The site on cytochrome c prime from Alphaproteobacteria posed a mixed chemical problem. Its helices offered small and nonpolar residues bordered by charged ones, so a binder had to fit closely against the middle while accommodating a polar rim.

Target sequence: MRKLVIAISMLAFAGSAAFADPILDRQALMKDRGKIVGGLSKVVKGEEPFDAAAVLTQLQALQANAEKFDTDVETLFPAGSDTGDTTASPKIWEDMAGFKTAEQKYLADTKAAVAAAPADVDSLKAQFGTIASNCGTCHQSYRIKKG

Starting minibinder, 79 residues: WRPKNREDWTPEEEEQFREFQEAVRKAEERYANASSPKGRLKRKIAEAAAEVLKNFDPEQVSEMEREIREAMLAIAKSL

The two are predicted to dock like this:
Amino acid sequence: MRKLVIAISMLAFAGSAAFADPILDRQALMKDRGKIVGGLSKVVKGEEPFDAAAVLTQLQALQANAEKFDTDVETLFPAGSDTGDTTASPKIWEDMAGFKTAEQKYLADTKAAVAAAPADVDSLKAQFGTIASNCGTCHQSYRIKKG
Amino acid sequence: WRPKNREDWTPEEEEQFREFQEAVRKAEERYANASSPKGRLKRKIAEAAAEVLKNFDPEQVSEMEREIREAMLAIAKSL
Repeated sequence: MRKLVIAISMLAFAGSAAFADPILDRQALMKDRGKIVGGLSKVVKGEEPFDAAAVLTQLQALQANAEKFDTDVETLFPAGSDTGDTTASPKIWEDMAGFKTAEQKYLADTKAAVAAAPADVDSLKAQFGTIASNCGTCHQSYRIKKG
Repeated sequence: WRPKNREDWTPEEEEQFREFQEAVRKAEERYANASSPKGRLKRKIAEAAAEVLKNFDPEQVSEMEREIREAMLAIAKSL
């Protein structure tokens, strides 16, 4: 029992400090982004009622997610992290400036949506469409299929 | 990333694309010359749906991309 306690302590100490995983971190950010988009999607499809305060809160969460991604882009995408369980294209590192520009456009569009503070579903549809168009454009350039 | 060649799409994928394409075409035609604030907003919505359509890929379906595609089709059909 004493030997097992020492081994457990050493494992816990090593695991907590040493294993920031940028692939898991960026995947978690994208999963969170997808959940927020999914909530807004239900509103624009008419599956949930429009509520201006709730919509603004969701847009603000989307902007905060985009800000985190933009601030941390180089930490989230360190050189060599296109290997492993990831769909990140090597093009991200070949064209980091273009990748950052695409993320900055997405961030700008989320900021514009928050500033617009849509008062009805048609205004939300316009902002959602602008934001959503970024996802396909960026993924087409900077994602790969693992196959 | 390599989109699936269109000749390799299933009938269901081809139908979804054609439905989306037609919804966007109708919406863009309806609001092409809109001058009112409401009509210009509808045109902006149709243009955003057209941009999503340009990146249509039936094989690249994350949950987020699937939800975006479904939402934008519904939006385009509602215009």

The starting binder lay against the site through its second and third helices. Its Met64, Ile68, Met72 and Ile75 covered the surface around target Val37, Val44 and Phe128, while charged side chains met target Lys45, Asp122 and Arg143. All structures and binding outcomes here were predictions, with no experimental measurements behind them. Each candidate was made from, and compared with, the best design up to that point, called the template.

## Candidate 1

Glu65→Asp shortened an acid in the binder's third helix that had packed against and hydrogen-bonded to target His139 and formed a salt bridge with target Arg143. Predicted affinity increased relative to the starting design, and this candidate became the template. Asp65 kept both polar interactions without the packing. Elsewhere, binder Ala74 met target Lys45, and binder Trp1 left target Gln140. The shorter acid may have held the same partners with less flexibility to surrender.

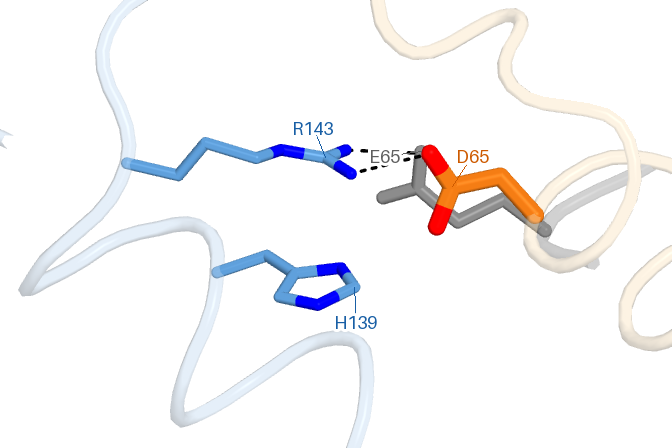
Glu65→Asp, with the old side chain in gray, the new one in orange, and target His139 and Arg143 in blue. In every panel, a dashed line is a polar contact in that particular model; the text goes by what most predictions agree on, which may be fewer bonds.

## Candidate 2

Ser62→Asp placed an acid at a binder loop position that had only grazed target Arg143. On this prediction, binding was about the same, and the template was kept. Asp62 formed a salt bridge with Arg143, while binder Glu51 lost contact with target Ser133. Since binder Asp65 already paired with that arginine, another acid perhaps had little to add.

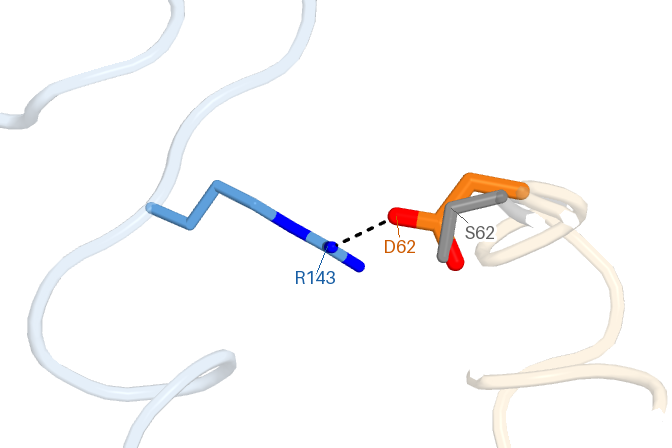
Ser62→Asp beside target Arg143.

## Candidate 3

Arg2→Pro and Leu41→Gln altered a loop residue that had brushed target Lys145 and a second-helix residue that had rested on target Asp122 and Ala126. The pair produced weaker predicted binding and was dropped. Pro2 still brushed Lys145, but Gln41 retained only Ala126. Binder Lys42 lost its salt bridge to Asp122, and binder Ile45 left target Lys125, although hydrogen bonds appeared elsewhere. Polar glutamine may have supported this region less well than leucine, but neither swap was tested alone.

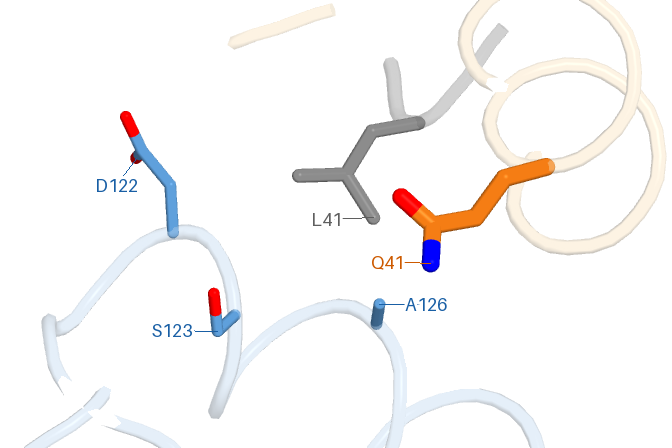
Leu41→Gln with target Asp122, Ser123 and Ala126.

## Candidate 4

Pro3→Ala replaced a binder loop residue in marginal contact with target Lys145. The swap was expected to leave the complex about as stable as before, and it was not adopted. Ala3 had no persistent target partner, suggesting that the proline's glancing contact had contributed little.

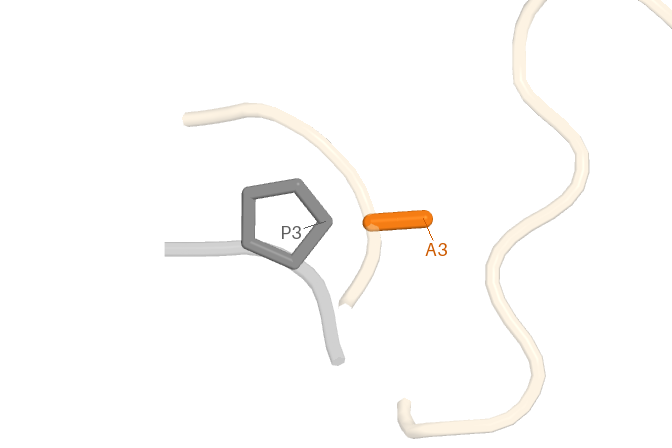
Pro3→Ala, with the template overlaid on the candidate's pose and no target residue near enough to draw.

## Candidate 5

Lys42→Ser removed the second-helix charge that had paired with target Asp122. In terms of predicted binding, the variant was severely impaired, and the template stood. No reliable bound arrangement emerged, so new contacts could not be assigned. Serine, short and neutral, could not reproduce the salt bridge, which had probably anchored this end of the interface.

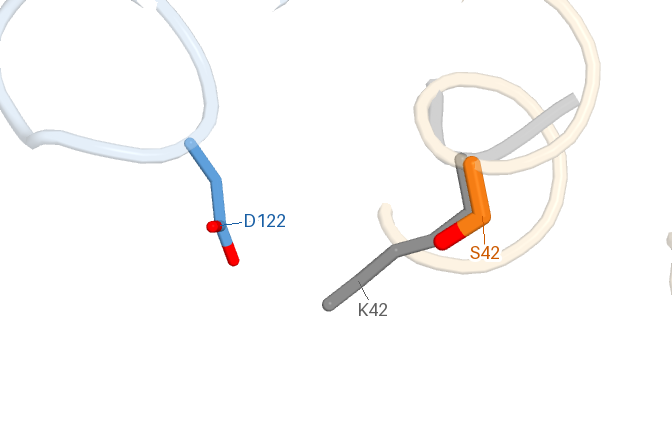
Lys42→Ser overlaid on the template's pose, beside target Asp122.

## Candidate 6

Glu70→Asp shortened the third-helix acid that had formed a salt bridge with target Lys45. Computed affinity roughly matched that of the template, which was retained. Asp70 scarcely reached the lysine. This salt bridge therefore seemed dispensable, as can happen when water competes effectively for both charges.

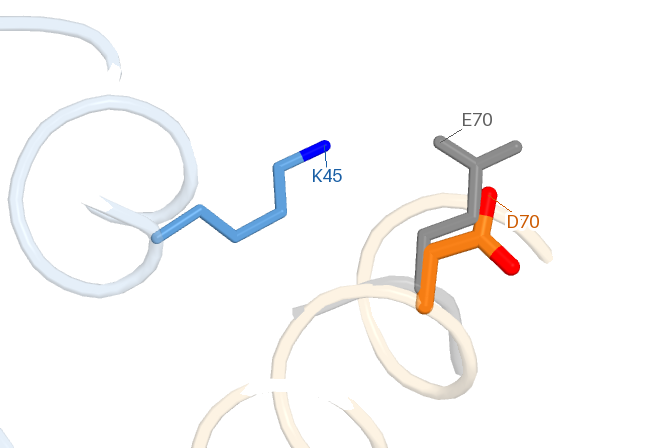
Glu70→Asp beside target Lys45.

## Candidate 7

Glu70→Lys reversed the charge paired with target Lys45, and Ile75→Pro replaced a third-helix residue lying against target Val44 and Lys125. Together they made modelled binding far weaker and were discarded. The binder could not be placed with confidence. Proline, lacking a backbone amide hydrogen, may have distorted the helix, and the new lysine may have repelled Lys45, but the two effects could not be separated.

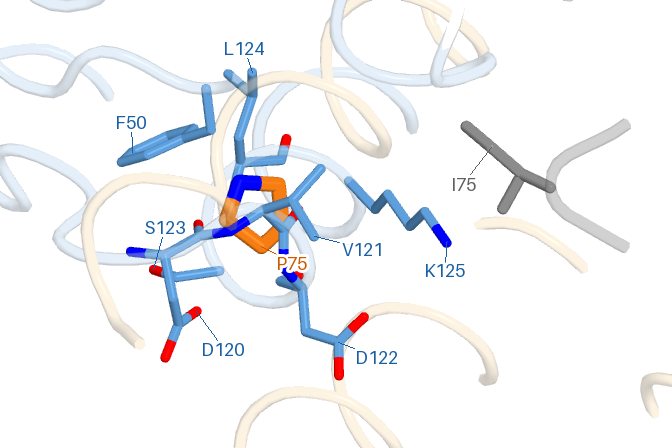
Ile75→Pro overlaid on the template's pose, near target Phe50 and the stretch from Asp120 to Lys125.

## Candidate 8

Arg2→Trp changed the loop residue skimming target Lys145, while Leu41→Ala trimmed the side chain touching target Asp122 and Ala126. The result was weaker predicted binding, and neither swap was kept. Trp2 remained peripheral, and Ala41 made no lasting target contact. Salt bridges from binder Lys42 to target Asp122 and from binder Asp57 to target Lys145 disappeared, although binder Glu67 gained a backbone hydrogen bond with target Ser41. Lost leucine packing was again a plausible cause, though position 2 had also changed.

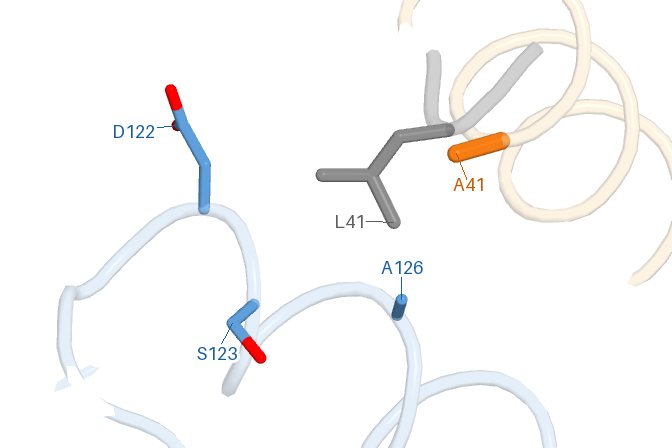
Leu41→Ala with target Asp122, Ser123 and Ala126.

## Candidate 9

Phe56→Trp and Val61→Asp changed the loop between the binder's second and third helices, where neither old residue had consistently touched the target. The pair was expected to strengthen the complex, and both swaps joined Asp65 in the template. Trp56 still had no stable target contact, and Asp61 just reached target Arg143. Binder Asp57 lost its salt bridge to target Lys145, and binder Ile68 left target Ala132. These contacts did not explain the gain. Added negative charge near a basic patch or an altered loop shape might have helped, but neither swap could be credited alone.

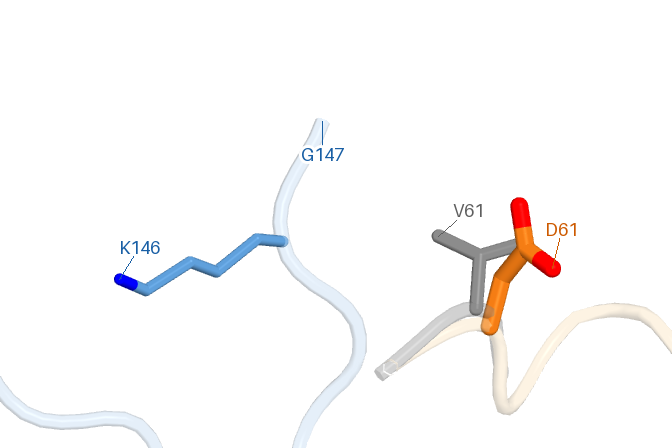
Val61→Asp with target Lys146 and Gly147.

## Candidate 10

Glu59→Pro replaced a loop acid that had lain against target Lys145 and formed a salt bridge with it. Predicted binding was greatly impaired, and the swap was rejected. Pro59 held no regular target contact, neighbouring binder Gln60 switched to a backbone hydrogen bond with target Arg143, and binder Ile75 left target Phe128. Both the missing charge and proline's constraint on the loop could have contributed.

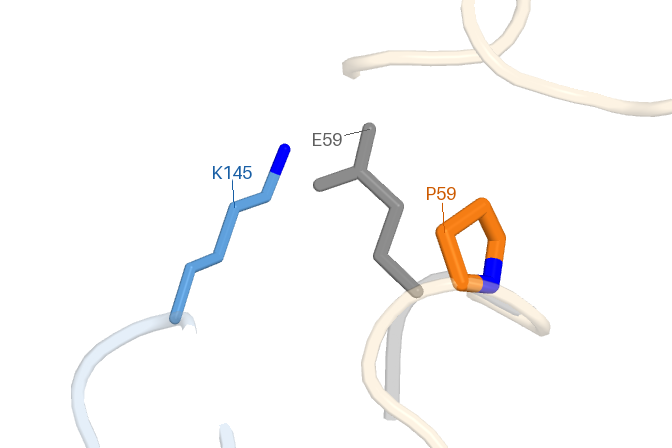
Glu59→Pro beside target Lys145.

## Candidate 11

Arg66→Phe put an aromatic ring at a third-helix position with no sustained target contact. Computed affinity decreased sharply relative to the template, which stayed in place. Phe66 found no partner either, but binder Gln60 rearranged its contacts, binder Glu70 lost target Lys45, and binder Ile75 lost target Phe128. The effect was presumably indirect, perhaps because arginine had helped maintain the binder's local structure.

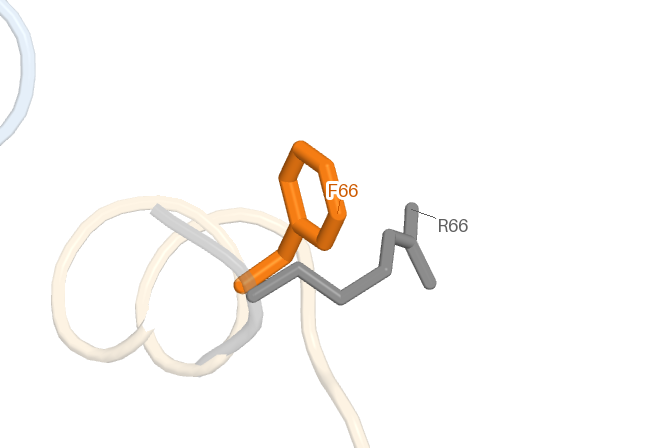
Arg66→Phe, with no target residue close enough to draw.

## Candidate 12

Trp56→Leu in the loop and Arg69→Phe in the third helix replaced residues that had not steadily engaged the target. On this prediction, the swaps made binding much weaker, and both were dropped. Neither new residue engaged it either. Binder Asn55, Glu67 and Ile68 gained packing, while binder Ile75 separated from target Phe128. The contacts offered no clear account of so large a decline.

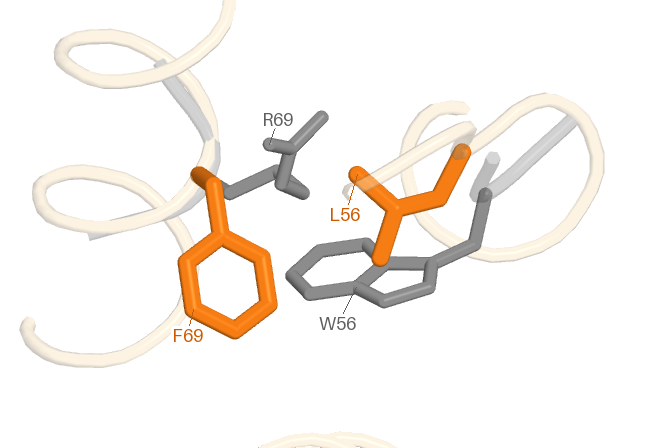
Trp56→Leu and Arg69→Phe, with no target residue within drawing range.

## Candidate 13

Gln60→Arg altered a loop residue that had leaned on target His139 and hydrogen-bonded to target Arg143, while Arg69→Phe again changed a position off the interface. The combination produced far weaker modelled binding and was set aside. Neither new side chain held onto the target, and binder Glu70 and Ile75 lost target Lys45 and Phe128, respectively. Repulsion between Arg60 and the target's basic patch was plausible, but Phe69, shared with the previous candidate, could also have been responsible.

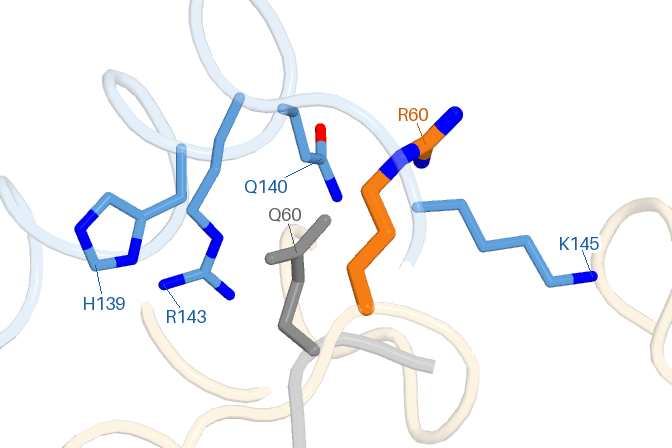
Gln60→Arg with target His139, Gln140, Arg143 and Lys145.

## Candidate 14

Leu41→Lys introduced a charge where the template's leucine now sat against target Asp122 and Ser123. The swap was expected to weaken the complex greatly and was not retained. Lys41 touched target Ala126 instead of pairing with Asp122. Binder Lys42 lost its salt bridge, and binder Ile45 and Val52 lost target Lys125 and Ala132, respectively. This isolated swap suggested that leucine's nonpolar bulk had helped seat the second helix and position Lys42.

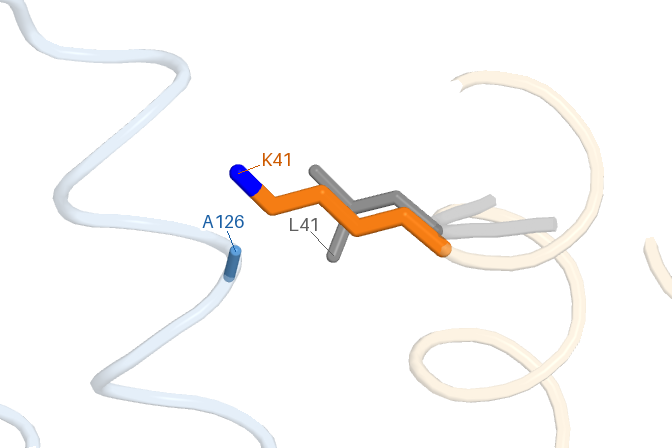
Leu41→Lys beside target Ala126, with the template overlaid on the candidate's pose.

## Candidate 15

Asp65→Tyr removed the acid bonded to target His139 and Arg143, and Met72→Leu changed a third-helix residue covering target Phe128, Gly129 and Ala132. In computed binding, the variant was heavily impaired, so the template remained. Tyr65 packed against and hydrogen-bonded to His139 but offered no salt bridge, and Leu72 missed Gly129. Binder Leu41 and Lys42 also disengaged from target Asp122. The lost charge, a poorer fit of branched leucine, or both might have been the cause.

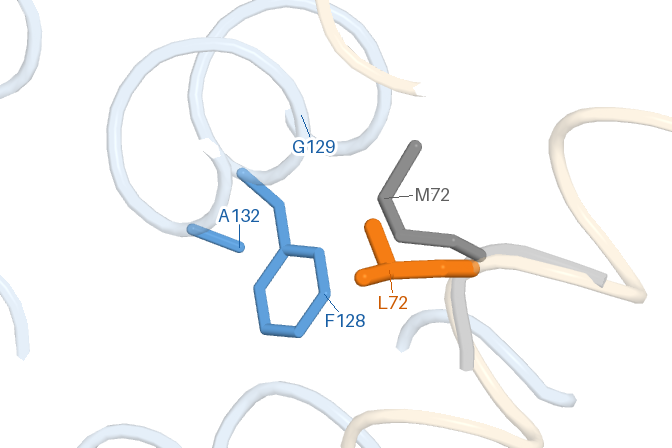
Met72→Leu with target Phe128, Gly129 and Ala132.

## Candidate 16

Glu59→Trp replaced the loop partner of target Lys145, and Ser78→Trp enlarged a third-helix residue hydrogen-bonded to target Lys125. Predicted affinity fell far below that of the template, and neither swap was carried forward. Trp59 lay against Lys145 and Trp78 against target Asp122 and Lys125, without the former polar bonds. Binder Lys42 lost Asp122, and binder Val52 lost target Ala132. Aromatic bulk apparently substituted poorly for polar pairing, though each swap's share was unresolved.

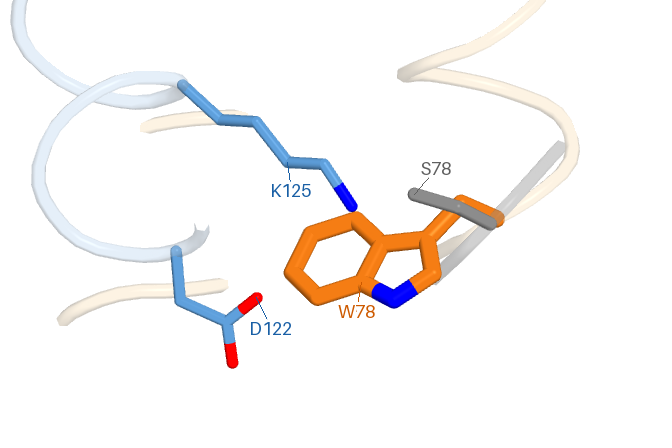
Ser78→Trp with target Asp122 and Lys125.

## Candidate 17

Leu41→Gln changed the residue resting on target Asp122 and Ser123, and Ala71→Met enlarged a third-helix residue facing target Ser41 and Phe128. The prediction was for much weaker binding, and the template was kept. Gln41 shifted to target Ala126, and binder Lys42 again lost its salt bridge. Met71 kept alanine's contacts and added target Val44, but binder Met72 left Phe128. Crowding at position 71 may have compounded the loss of leucine, although methionine was never tested there alone.

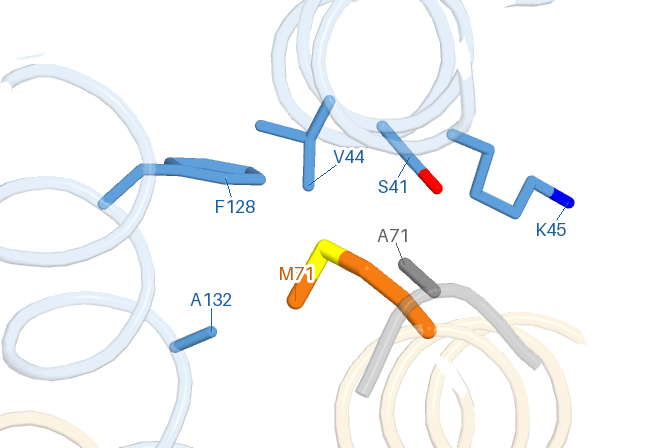
Ala71→Met with target Ser41, Val44, Lys45, Phe128 and Ala132.

## The design and its interface

The best design overall was candidate 9, carrying Phe56→Trp, Val61→Asp and Glu65→Asp. It was predicted to bind far better than the starting design, and its interface was modelled with confidence.

Final sequence: WRPKNREDWTPEEEEQFREFQEAVRKAEERYANASSPKGRLKRKIAEAAAEVLKNWDPEQDSEMDREIREAMLAIAKSL

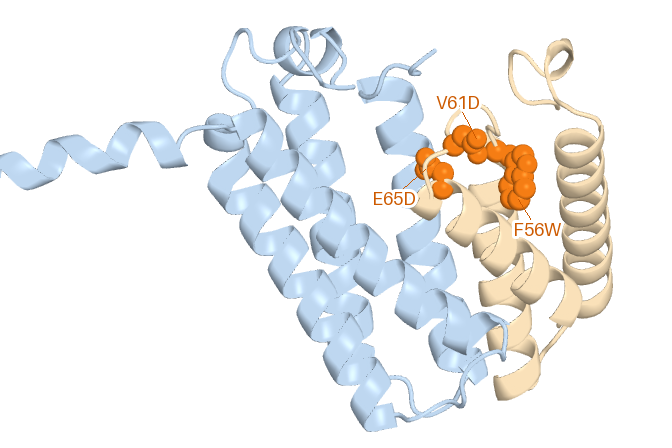
The final complex, with the target in pale blue, the binder in pale orange, and the side chains that differ from the start as orange spheres.

The predictions favored a nonpolar core held between oppositely charged ends. Binder Ile45, Ala48, Val52, Met64, Ile68, Ala71, Met72 and Ile75 covered the target helices, although none was varied alone. At one end, the models preferred lysine at binder position 42 to pair with target Asp122, supported by nonpolar Leu41, whose every replacement was accompanied by loss of that bridge. At the other, they favored acidic and polar binder residues: Glu59 against target Lys145, and Gln60 and the short acid Asp65 against target His139 and Arg143. Binder Trp56 and Asp61 were favored as a pair.

Adding a salt bridge at binder position 62 or losing one at position 70 made little predicted difference. The predictions argued against proline at position 59 and phenylalanine in place of binder Arg66, even though that arginine lay off the interface. Less certainly, because the swaps came in pairs, they disfavored proline in the third helix, positive charge at positions 60 and 70, extra bulk at 71, leucine at 56 and 72, and aromatic residues at 59, 65, 69 and 78.